# Reading the interface between a minibinder and a DUF3310 protein

The target is a DUF3310 domain-containing protein from Megasphaera elsdenii.

Its sequence, which may cover just one domain, is: MIHHPDHYTWRGTECTKAIKIMTSGATGADAMYIGNIVKYLYRYPAKGTPLKDLMKARQYLDFLITTEEVKEKKREKDK

The starting design is a 70-residue minibinder: NIEGDKKAQKAFEKIDDKFADLYLGKPSVSDKDIEEDLKEFEKLIKKVSPSEKPKFEHLHFLQKKQLERR

Predicted structure:
Amino acid sequence: MIHHPDHYTWRGTECTKAIKIMTSGATGADAMYIGNIVKYLYRYPAKGTPLKDLMKARQYLDFLITTEEVKEKKREKDK
Amino acid sequence: NIEGDKKAQKAFEKIDDKFADLYLGKPSVSDKDIEEDLKEFEKLIKKVSPSEKPKFEHLHFLQKKQLERR
Repeated sequence: MIHHPDHYTWRGTECTKAIKIMTSGATGADAMYIGNIVKYLYRYPAKGTPLKDLMKARQYLDFLITTEEVKEKKREKDK
Repeated sequence: NIEGDKKAQKAFEKIDDKFADLYLGKPSVSDKDIEEDLKEFEKLIKKVSPSEKPKFEHLHFLQKKQLERR
């Protein structure tokens, strides 16, 4: 028997594989935010604290949003 | 340095966990608790590797914005 399922394997595919796919085009801080979003969305149904995991996924999405807002402000200043 | 990098990462994660508890309405966490942790995080950032410092400064900025938006 392969290692038994847990909150990082329970979907039939390893969480780390999903993270690799979703971060393959991202670099630096963006890759870290995307990776955490994927992690928390992957595991929340199987972890004992699903609402907390969903809130953490939301927090990293807010980080991405803030990062994009800063980039948009810089482009607007260049007009 | 590596130990400073690890301490800064842990400080970031502690604040992240408190935000989750705060948004869920847990009474053991307040905005002031997060403010105090952000000050400690800022101090730890001064001791991180030069190559890591911009990353941690940006993470500190994002968490500070997250608190202000509450």

The site on the target is helical. It offers nonpolar and aromatic side chains, including Tyr33, Leu51, Met55, Tyr60 and Phe63, alongside positively charged Lys52 and Lys56 and polar Gln59 and Thr66. The binder meets this surface with its first and third helices.

All structures and binding outcomes here come from computation, with nothing measured. Each variant is made from the best design so far and compared with it.

## 1. Phe19 to Trp

Phe19, in the binder's first helix, only grazes target Gln59. What happens to affinity when it becomes Trp?

Predicted affinity falls, and the starting design is retained. The variant cannot be placed reliably on the target, so its contacts are unknown. The larger ring system may be too bulky for this position.

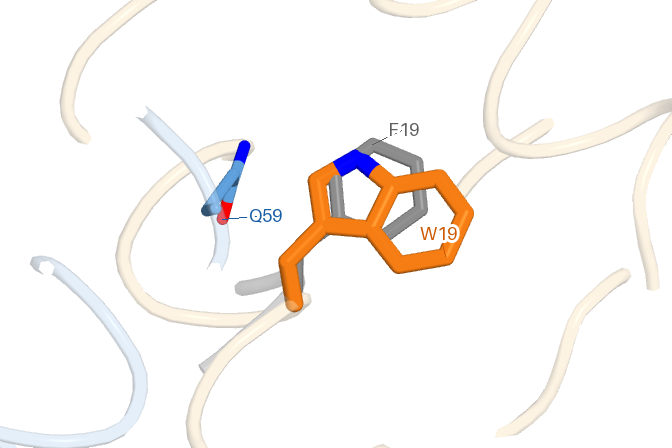
Phe19 to Trp near target Gln59, with the old side chain in gray, the new one in orange and target residues in blue. In every panel, a dashed line is a polar contact in that particular model; only those that persist from model to model count as bonds in the text.

## 2. His58 to Asp

His58, in the binder's third helix, lightly touches target Tyr33 and Thr67. Is binding diminished in the His58 to Asp variant?

No; predicted binding is greatly enhanced, and the change is carried forward. Asp58 only brushes target Tyr33, while binder Lys65 now rests against target Thr66. These modest differences do not explain so large a gain.

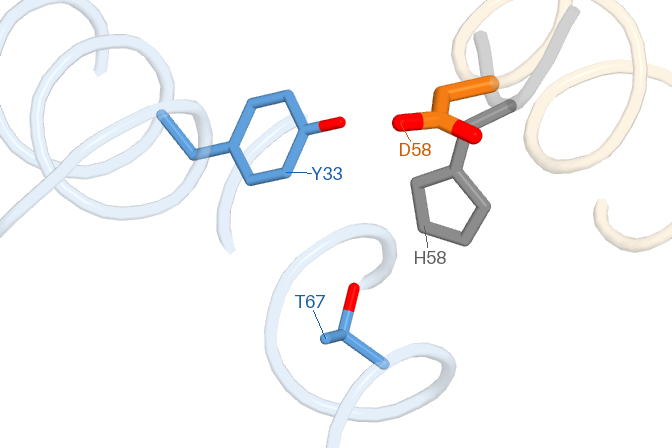
His58 to Asp, with target Tyr33 and Thr67.

## 3. Asp16 to Val

Asp16, in the binder's first helix, hydrogen-bonds to target Gln59 through both backbone and side chain. Is the Asp16 to Val variant worth pursuing for binding?

Yes, it is predicted to bind better, and Val16 is kept. It preserves the backbone bond and packs against target Lys56. Binder Phe19 gains packing with target Gln59, as does binder Leu59 with target Tyr33. Binder Gln66 forms a hydrogen bond to target Asp62, while binder Ala20 loses its backbone bond to target Gln59. A nonpolar side chain may suit the lysine's hydrocarbon stem.

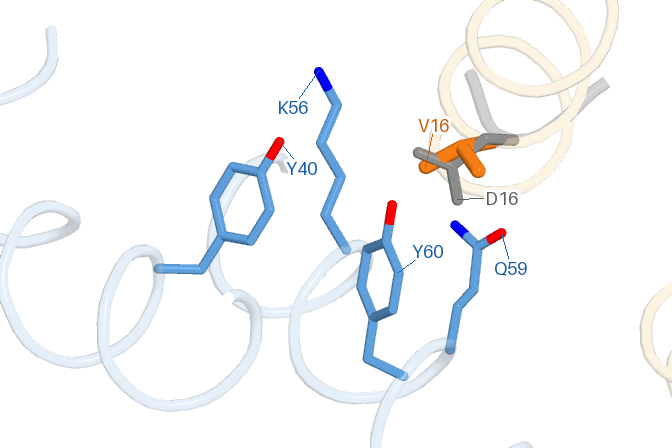
Asp16 to Val, with target Tyr40, Lys56, Gln59 and Tyr60.

## 4. Gln63 to Trp

Gln63, in the binder's third helix, lies against target Phe63. How would changing it to Trp alter engagement with the target?

It weakens modelled engagement, so Gln63 stays. Trp63 still meets target Phe63, now joined by binder Leu59. However, binder Gln66 loses its packing with target Gln59 and trades its hydrogen bond to target Asp62 for simple contact. The large ring may disturb these neighboring interactions.

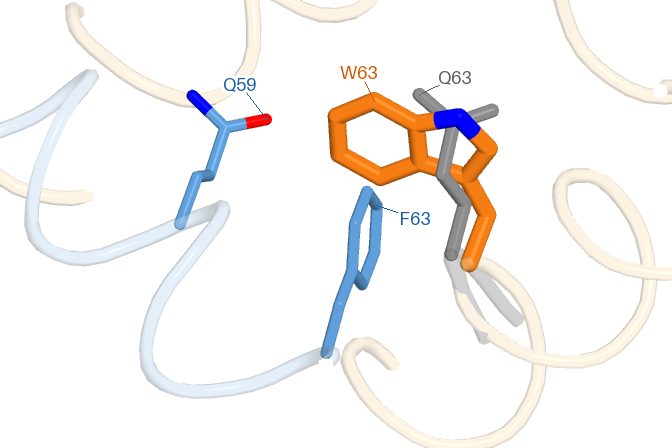
Gln63 to Trp, with target Gln59 and Phe63.

## 5. Ala20 to Thr

Ala20, in the binder's first helix, sits against target Lys52. What happens to affinity when Thr is introduced here?

Computed affinity falls sharply, and the change is dropped. Thr20 reaches target Met55 as well as Lys52, but that lysine loses its salt bridge with binder Asp17 and its packing with binder Leu24. The hydrogen bond from binder Gln66 to target Asp62 also disappears. A branched side chain probably crowds this spot.

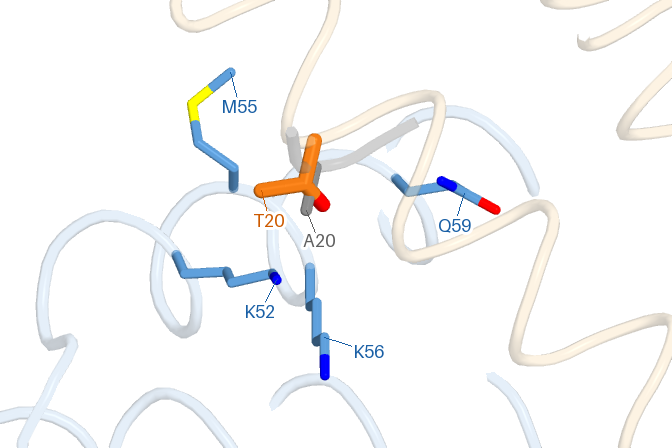
Ala20 to Thr, with target Lys52, Met55, Lys56 and Gln59.

## 6. Ala20 to Phe

Binder Ala20 offers target Lys52 just a methyl side chain. Is binding diminished in the Ala20 to Phe variant?

Yes, predicted binding is greatly diminished, and Ala20 remains. The ring contacts target Lys52, Met55, Lys56 and Gln59, but the binder shifts. Its Phe12 leaves target Tyr60 and Phe63 for Tyr33, and its Val16 leaves target Lys56 for Tyr60 and Phe63. Added bulk seems to buy local contact at the expense of overall fit.

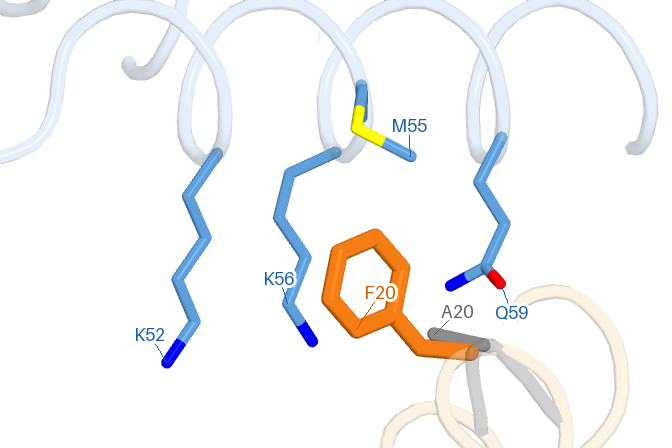
Ala20 to Phe, with the old binder laid onto the new pose beside target Lys52, Met55, Lys56 and Gln59.

## 7. Leu62 to Asp

Leu62, in the binder's third helix, nestles among target Tyr33, Phe63 and Thr66. Is the Leu62 to Asp variant worth pursuing?

No, it is expected to bind far worse and is set aside. No dependable bound arrangement emerges. Asp probably both removes hydrophobic packing and puts a charge where shedding water is costly.

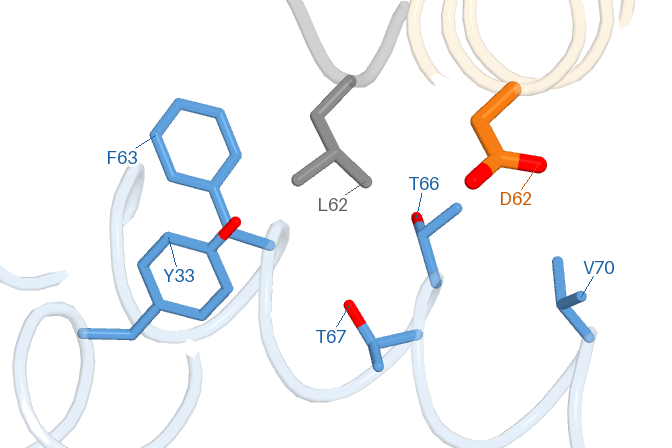
Leu62 to Asp, overlaid on the earlier design's pose, with target Tyr33, Phe63, Thr66, Thr67 and Val70.

## 8. Phe12 to Leu

Phe12, in the binder's first helix, packs against target Tyr60 and Phe63. How would changing it to Leu affect engagement?

It weakens predicted engagement, so Phe12 is retained. Leu12 only skims target Met32 and Tyr60. Binder Val16, Asp17 and Leu59 gain some packing, but binder Tyr23 loses its packing with target Arg58, and binder Gln66 its hydrogen bond to target Asp62. A broad, flat ring likely fills this aromatic patch better than Leu can.

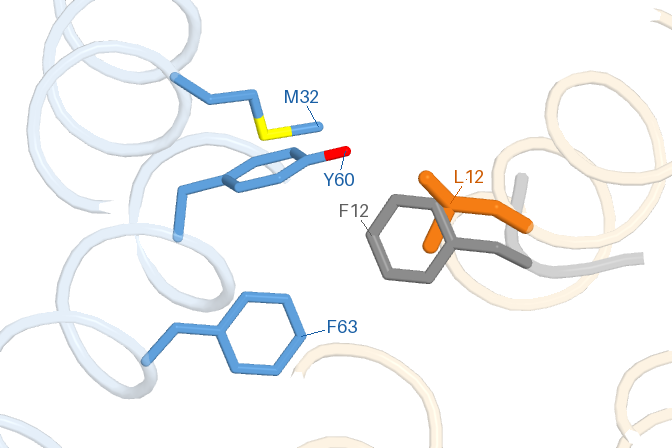
Phe12 to Leu, with target Met32, Tyr60 and Phe63.

## 9. Asp17 to Lys

Asp17, in the binder's first helix, forms salt bridges with target Lys52 and Lys56. What happens to affinity when it becomes Lys?

Predicted affinity falls steeply, and the change is discarded. The variant's position on the target is uncertain. Reversing the charge presumably replaces attraction to the two lysines with repulsion.

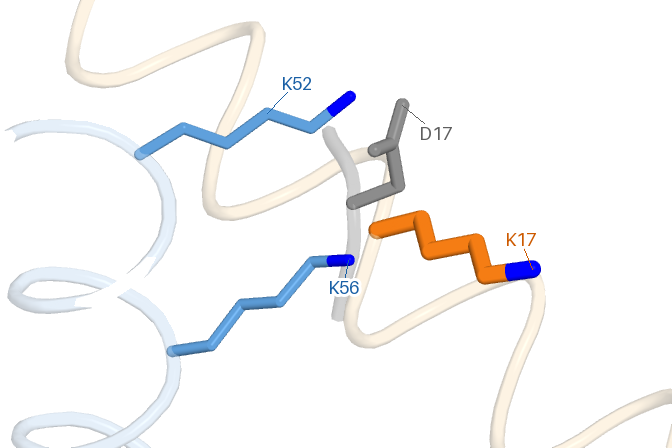
Asp17 to Lys, with target Lys52 and Lys56.

## 10. Ile15 to Thr

Ile15, in the binder's first helix, makes only glancing contact with target Gln59. Is binding diminished in the Ile15 to Thr variant?

Yes, computed binding is greatly diminished, so Ile15 stays. No reliable complex is predicted, which the faint original contact cannot explain. Ile15 may support the binder's own fold in a way that smaller, more polar Thr cannot.

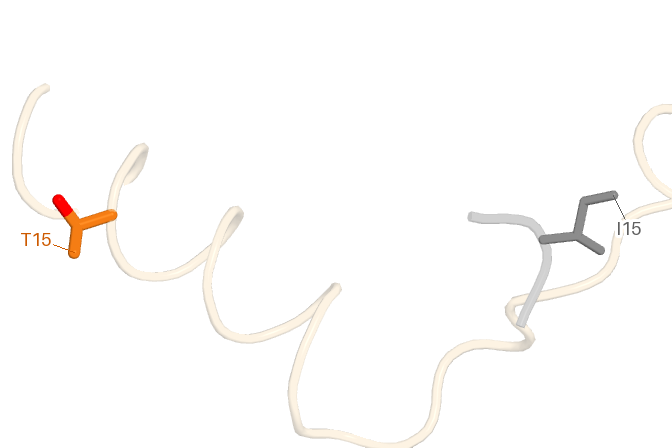
Ile15 to Thr, overlaid on the earlier design's pose, with no target residue near enough to draw.

## 11. Asp17 to His

Binder Asp17 pairs its negative charge with target Lys52 and Lys56. Is the Asp17 to His variant worth pursuing for binding?

No, it is predicted to bind worse and is not kept. His17 hydrogen-bonds to target Lys56, but the salt bridges are gone. A mostly neutral polar group appears to be only a partial substitute for the carboxylate.

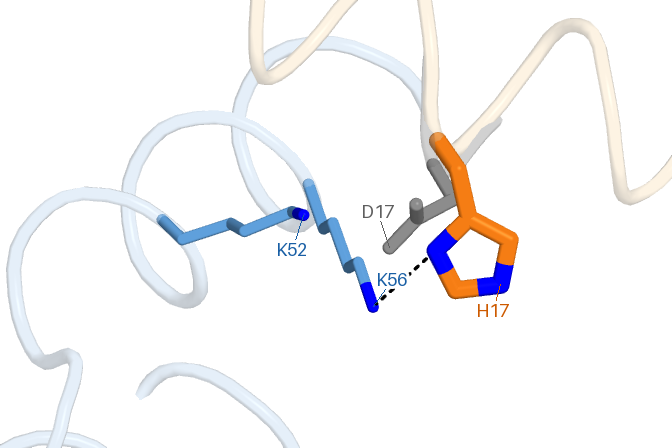
Asp17 to His, with target Lys52 and Lys56.

## 12. Tyr23 to Asp

Tyr23, in the binder's first helix, rests on target Met55 and Arg58. How would changing it to Asp alter engagement?

It greatly weakens modelled engagement, and Tyr23 remains. The variant has no trustworthy placement on the target. Although Asp could in principle pair with arginine, it probably cannot replace the reach and packing surface of the ring.

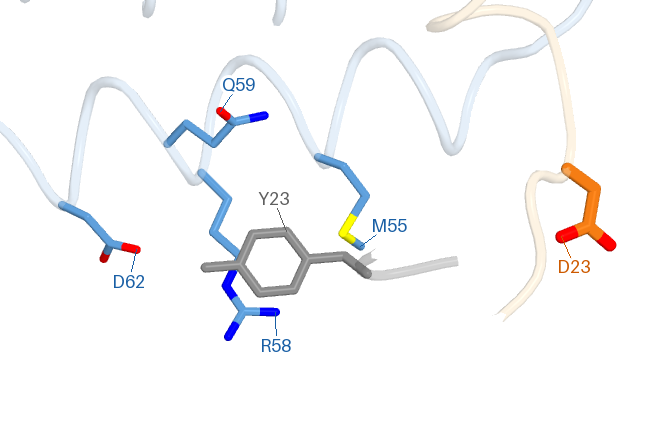
Tyr23 to Asp, overlaid on the earlier design's pose, with target Met55, Arg58, Gln59 and Asp62.

## 13. Ala20 to Gly

Binder Ala20 is tucked against target Lys52. What happens to affinity when it is trimmed to Gly?

Expected affinity falls, so Ala20 is retained. Gly20 makes only faint contact with target Lys52, Met55 and Gln59. Losing the methyl group may cost both packing and helix stability. Together with the Thr and Phe variants, this suggests a space suited to Ala and little more.

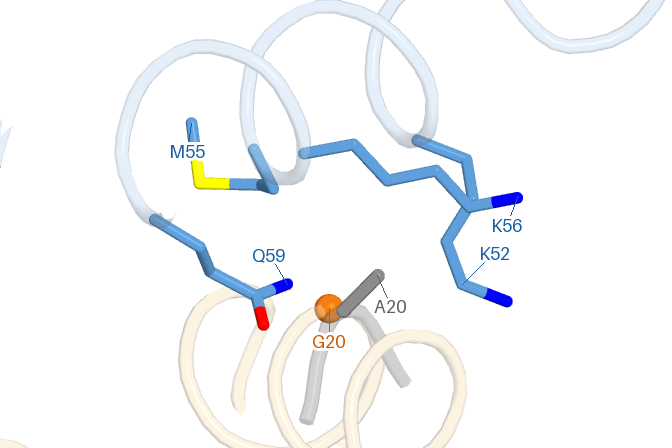
Ala20 to Gly, with target Lys52, Met55, Lys56 and Gln59.

## 14. Val16 to Thr

Binder Val16 lies against target Lys56 and makes a backbone hydrogen bond to target Gln59. Is binding diminished in the Val16 to Thr variant?

Yes, predicted binding is diminished, and Val16 stays. Thr16 keeps both interactions, though binder Leu59 loses its packing with target Tyr33. Since Thr and Val have similar shapes, the result hints at a preference for nonpolar surface here.

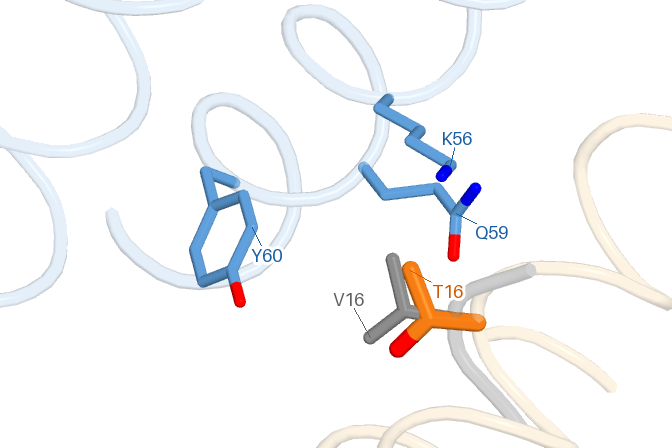
Val16 to Thr, with target Lys56, Gln59 and Tyr60.

## 15. Phe19 to Met

In the best design so far, binder Phe19 packs against target Gln59. Is the Phe19 to Met variant worth pursuing?

Yes, it is computed to bind better, and Met19 is carried forward. It meets the same target glutamine, so contacts alone do not explain the gain. A slender, flexible chain may fit more easily than a rigid ring, consistent with the result for Trp.

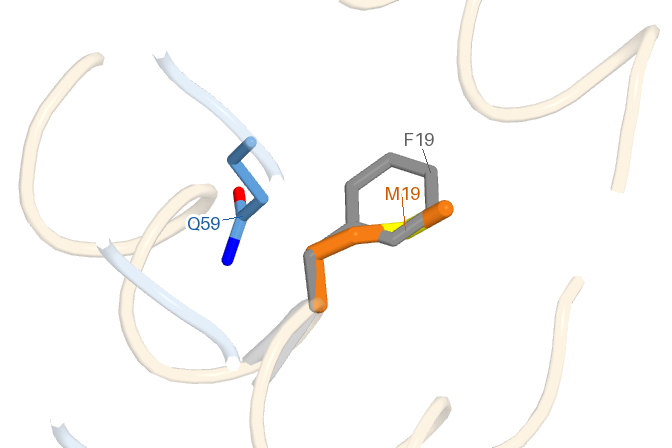
Phe19 to Met, with target Gln59.

## 16. Leu24 to Phe

Leu24, in the binder's first helix, fits against target Leu51, Lys52 and Met55. How would changing it to Phe affect engagement?

It severely weakens predicted engagement, and the change is dropped. The modelled complex is too uncertain to give contacts. Both side chains are hydrophobic, so the ring's size or shape is the likelier problem.

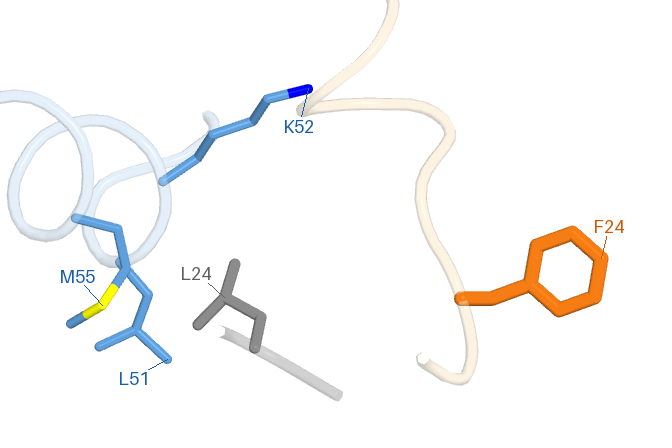
Leu24 to Phe, overlaid on the earlier design's pose, with target Leu51, Lys52 and Met55.

## 17. Val16 to Asp

Binder Val16, now a helical turn from Met19, still contacts target Lys56 and keeps its backbone bond to target Gln59. What happens to affinity when it reverts to Asp?

Modelled affinity falls, so Val16 remains. Asp16 keeps the backbone bond and adds a salt bridge to target Lys56 and a hydrogen bond to target Gln59. Binder Ala20 also gains contacts, but packing is lost between binder Phe12 and target Met32, and between binder Tyr23 and target Gln59. The new polar bonds may not repay that loss and the cost of partly burying a charge.

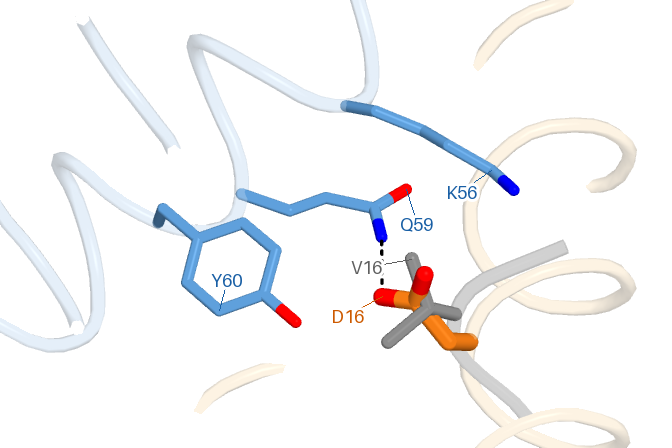
Val16 to Asp, with target Lys56, Gln59 and Tyr60.

## 18. Val16 to Ile

Binder Val16 meets target Lys56 through packing and target Gln59 through a backbone hydrogen bond. Is binding diminished in the Val16 to Ile variant?

No, predicted binding is about the same, and Val16 is kept. Ile16 preserves the backbone bond and packs more widely, against target Lys56, Gln59, Tyr60 and Phe63. Either branched nonpolar residue seems adequate, with no clear benefit from the extra reach.

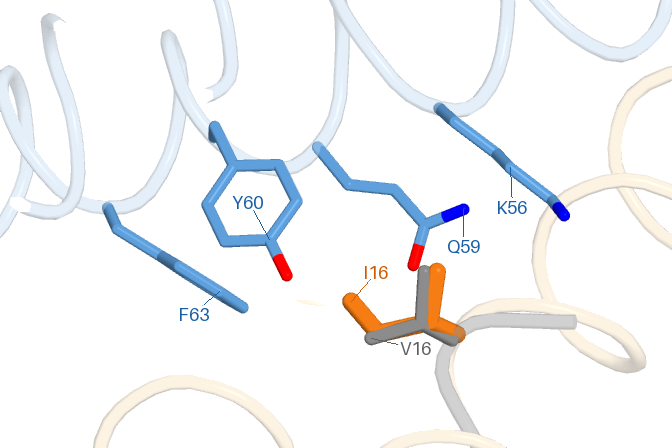
Val16 to Ile, with target Lys56, Gln59, Tyr60 and Phe63.

## 19. Asp17 to Ala

Binder Asp17 bridges target Lys52 and Lys56 with its carboxylate. Is the Asp17 to Ala variant worth pursuing for binding?

No, it is expected to bind far worse, and Asp17 stays. The binder adopts a different pose, in which Ala17 merely brushes target Tyr60. As with the Lys and His variants, losing the salt bridges appears costly, perhaps because they help position the helix.

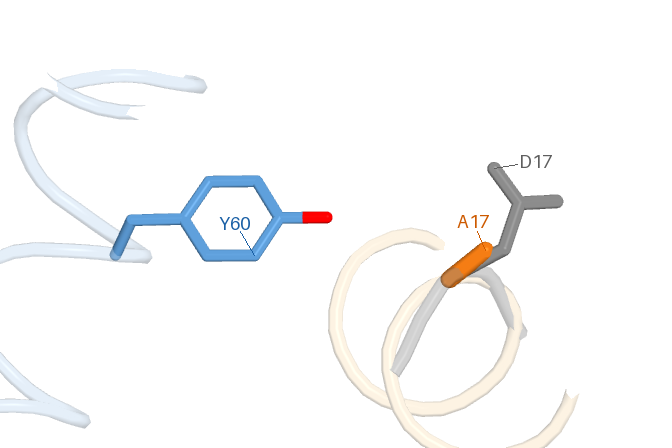
Asp17 to Ala, with the old binder laid onto the new pose beside target Tyr60.

## The resulting design

The best design overall comes from variant 15 and combines His58 to Asp, Asp16 to Val and Phe19 to Met. It is predicted to bind far better than the starting design, and its interface is modelled with confidence.

Its sequence is: NIEGDKKAQKAFEKIVDKMADLYLGKPSVSDKDIEEDLKEFEKLIKKVSPSEKPKFEDLHFLQKKQLERR

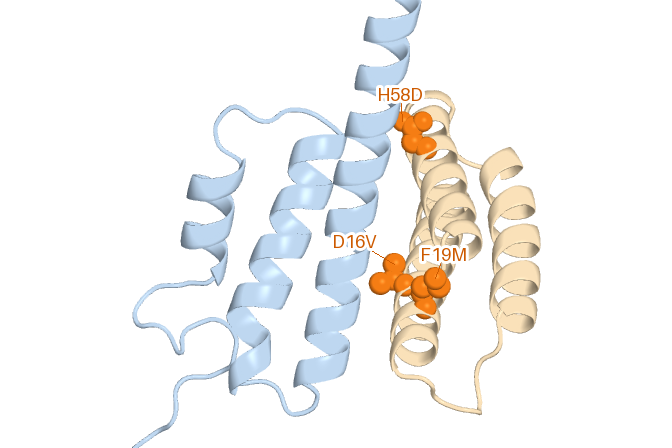
The whole final complex, with the target in pale blue, the binder in pale orange and the changed binder side chains Val16, Met19 and Asp58 as orange spheres.

## What this target wants from a binder

Along the binder's first helix, the predictions favor close nonpolar packing around a well-placed negative charge. Binder Asp17 pairs with target Lys52 and Lys56. Aromatic binder Phe12 covers target Met32, Tyr60 and Phe63, while binder Tyr23 lies over target Met55, Arg58 and Gln59 and hydrogen-bonds to target Asp62. The other favored binder side chains are Val or Ile at 16, flexible Met at 19, small Ala at 20 and aliphatic Leu at 24. Binder Ile15 also seems to matter, despite scant contact.

On the third helix, the predictions favor hydrophobic binder Leu62 against target Tyr33, Phe63 and Thr66. They also prefer Gln to Trp at binder position 63 and, for unclear reasons, Asp to His at 58. Binder Asp21, Leu59, Gln66 and Arg69 complete the modelled interface, though no variant tests them.

The predictions argue against removing or reversing the charge at binder position 17, adding bulk at 19, 20, 24 or 63, and shrinking 12 to Leu or 20 to Gly. They likewise disfavor Thr at 15 or 16 and Asp at 16, 23 or 62. Extra contacts at one position do not ensure better predicted binding, especially when they disturb the rest of the interface.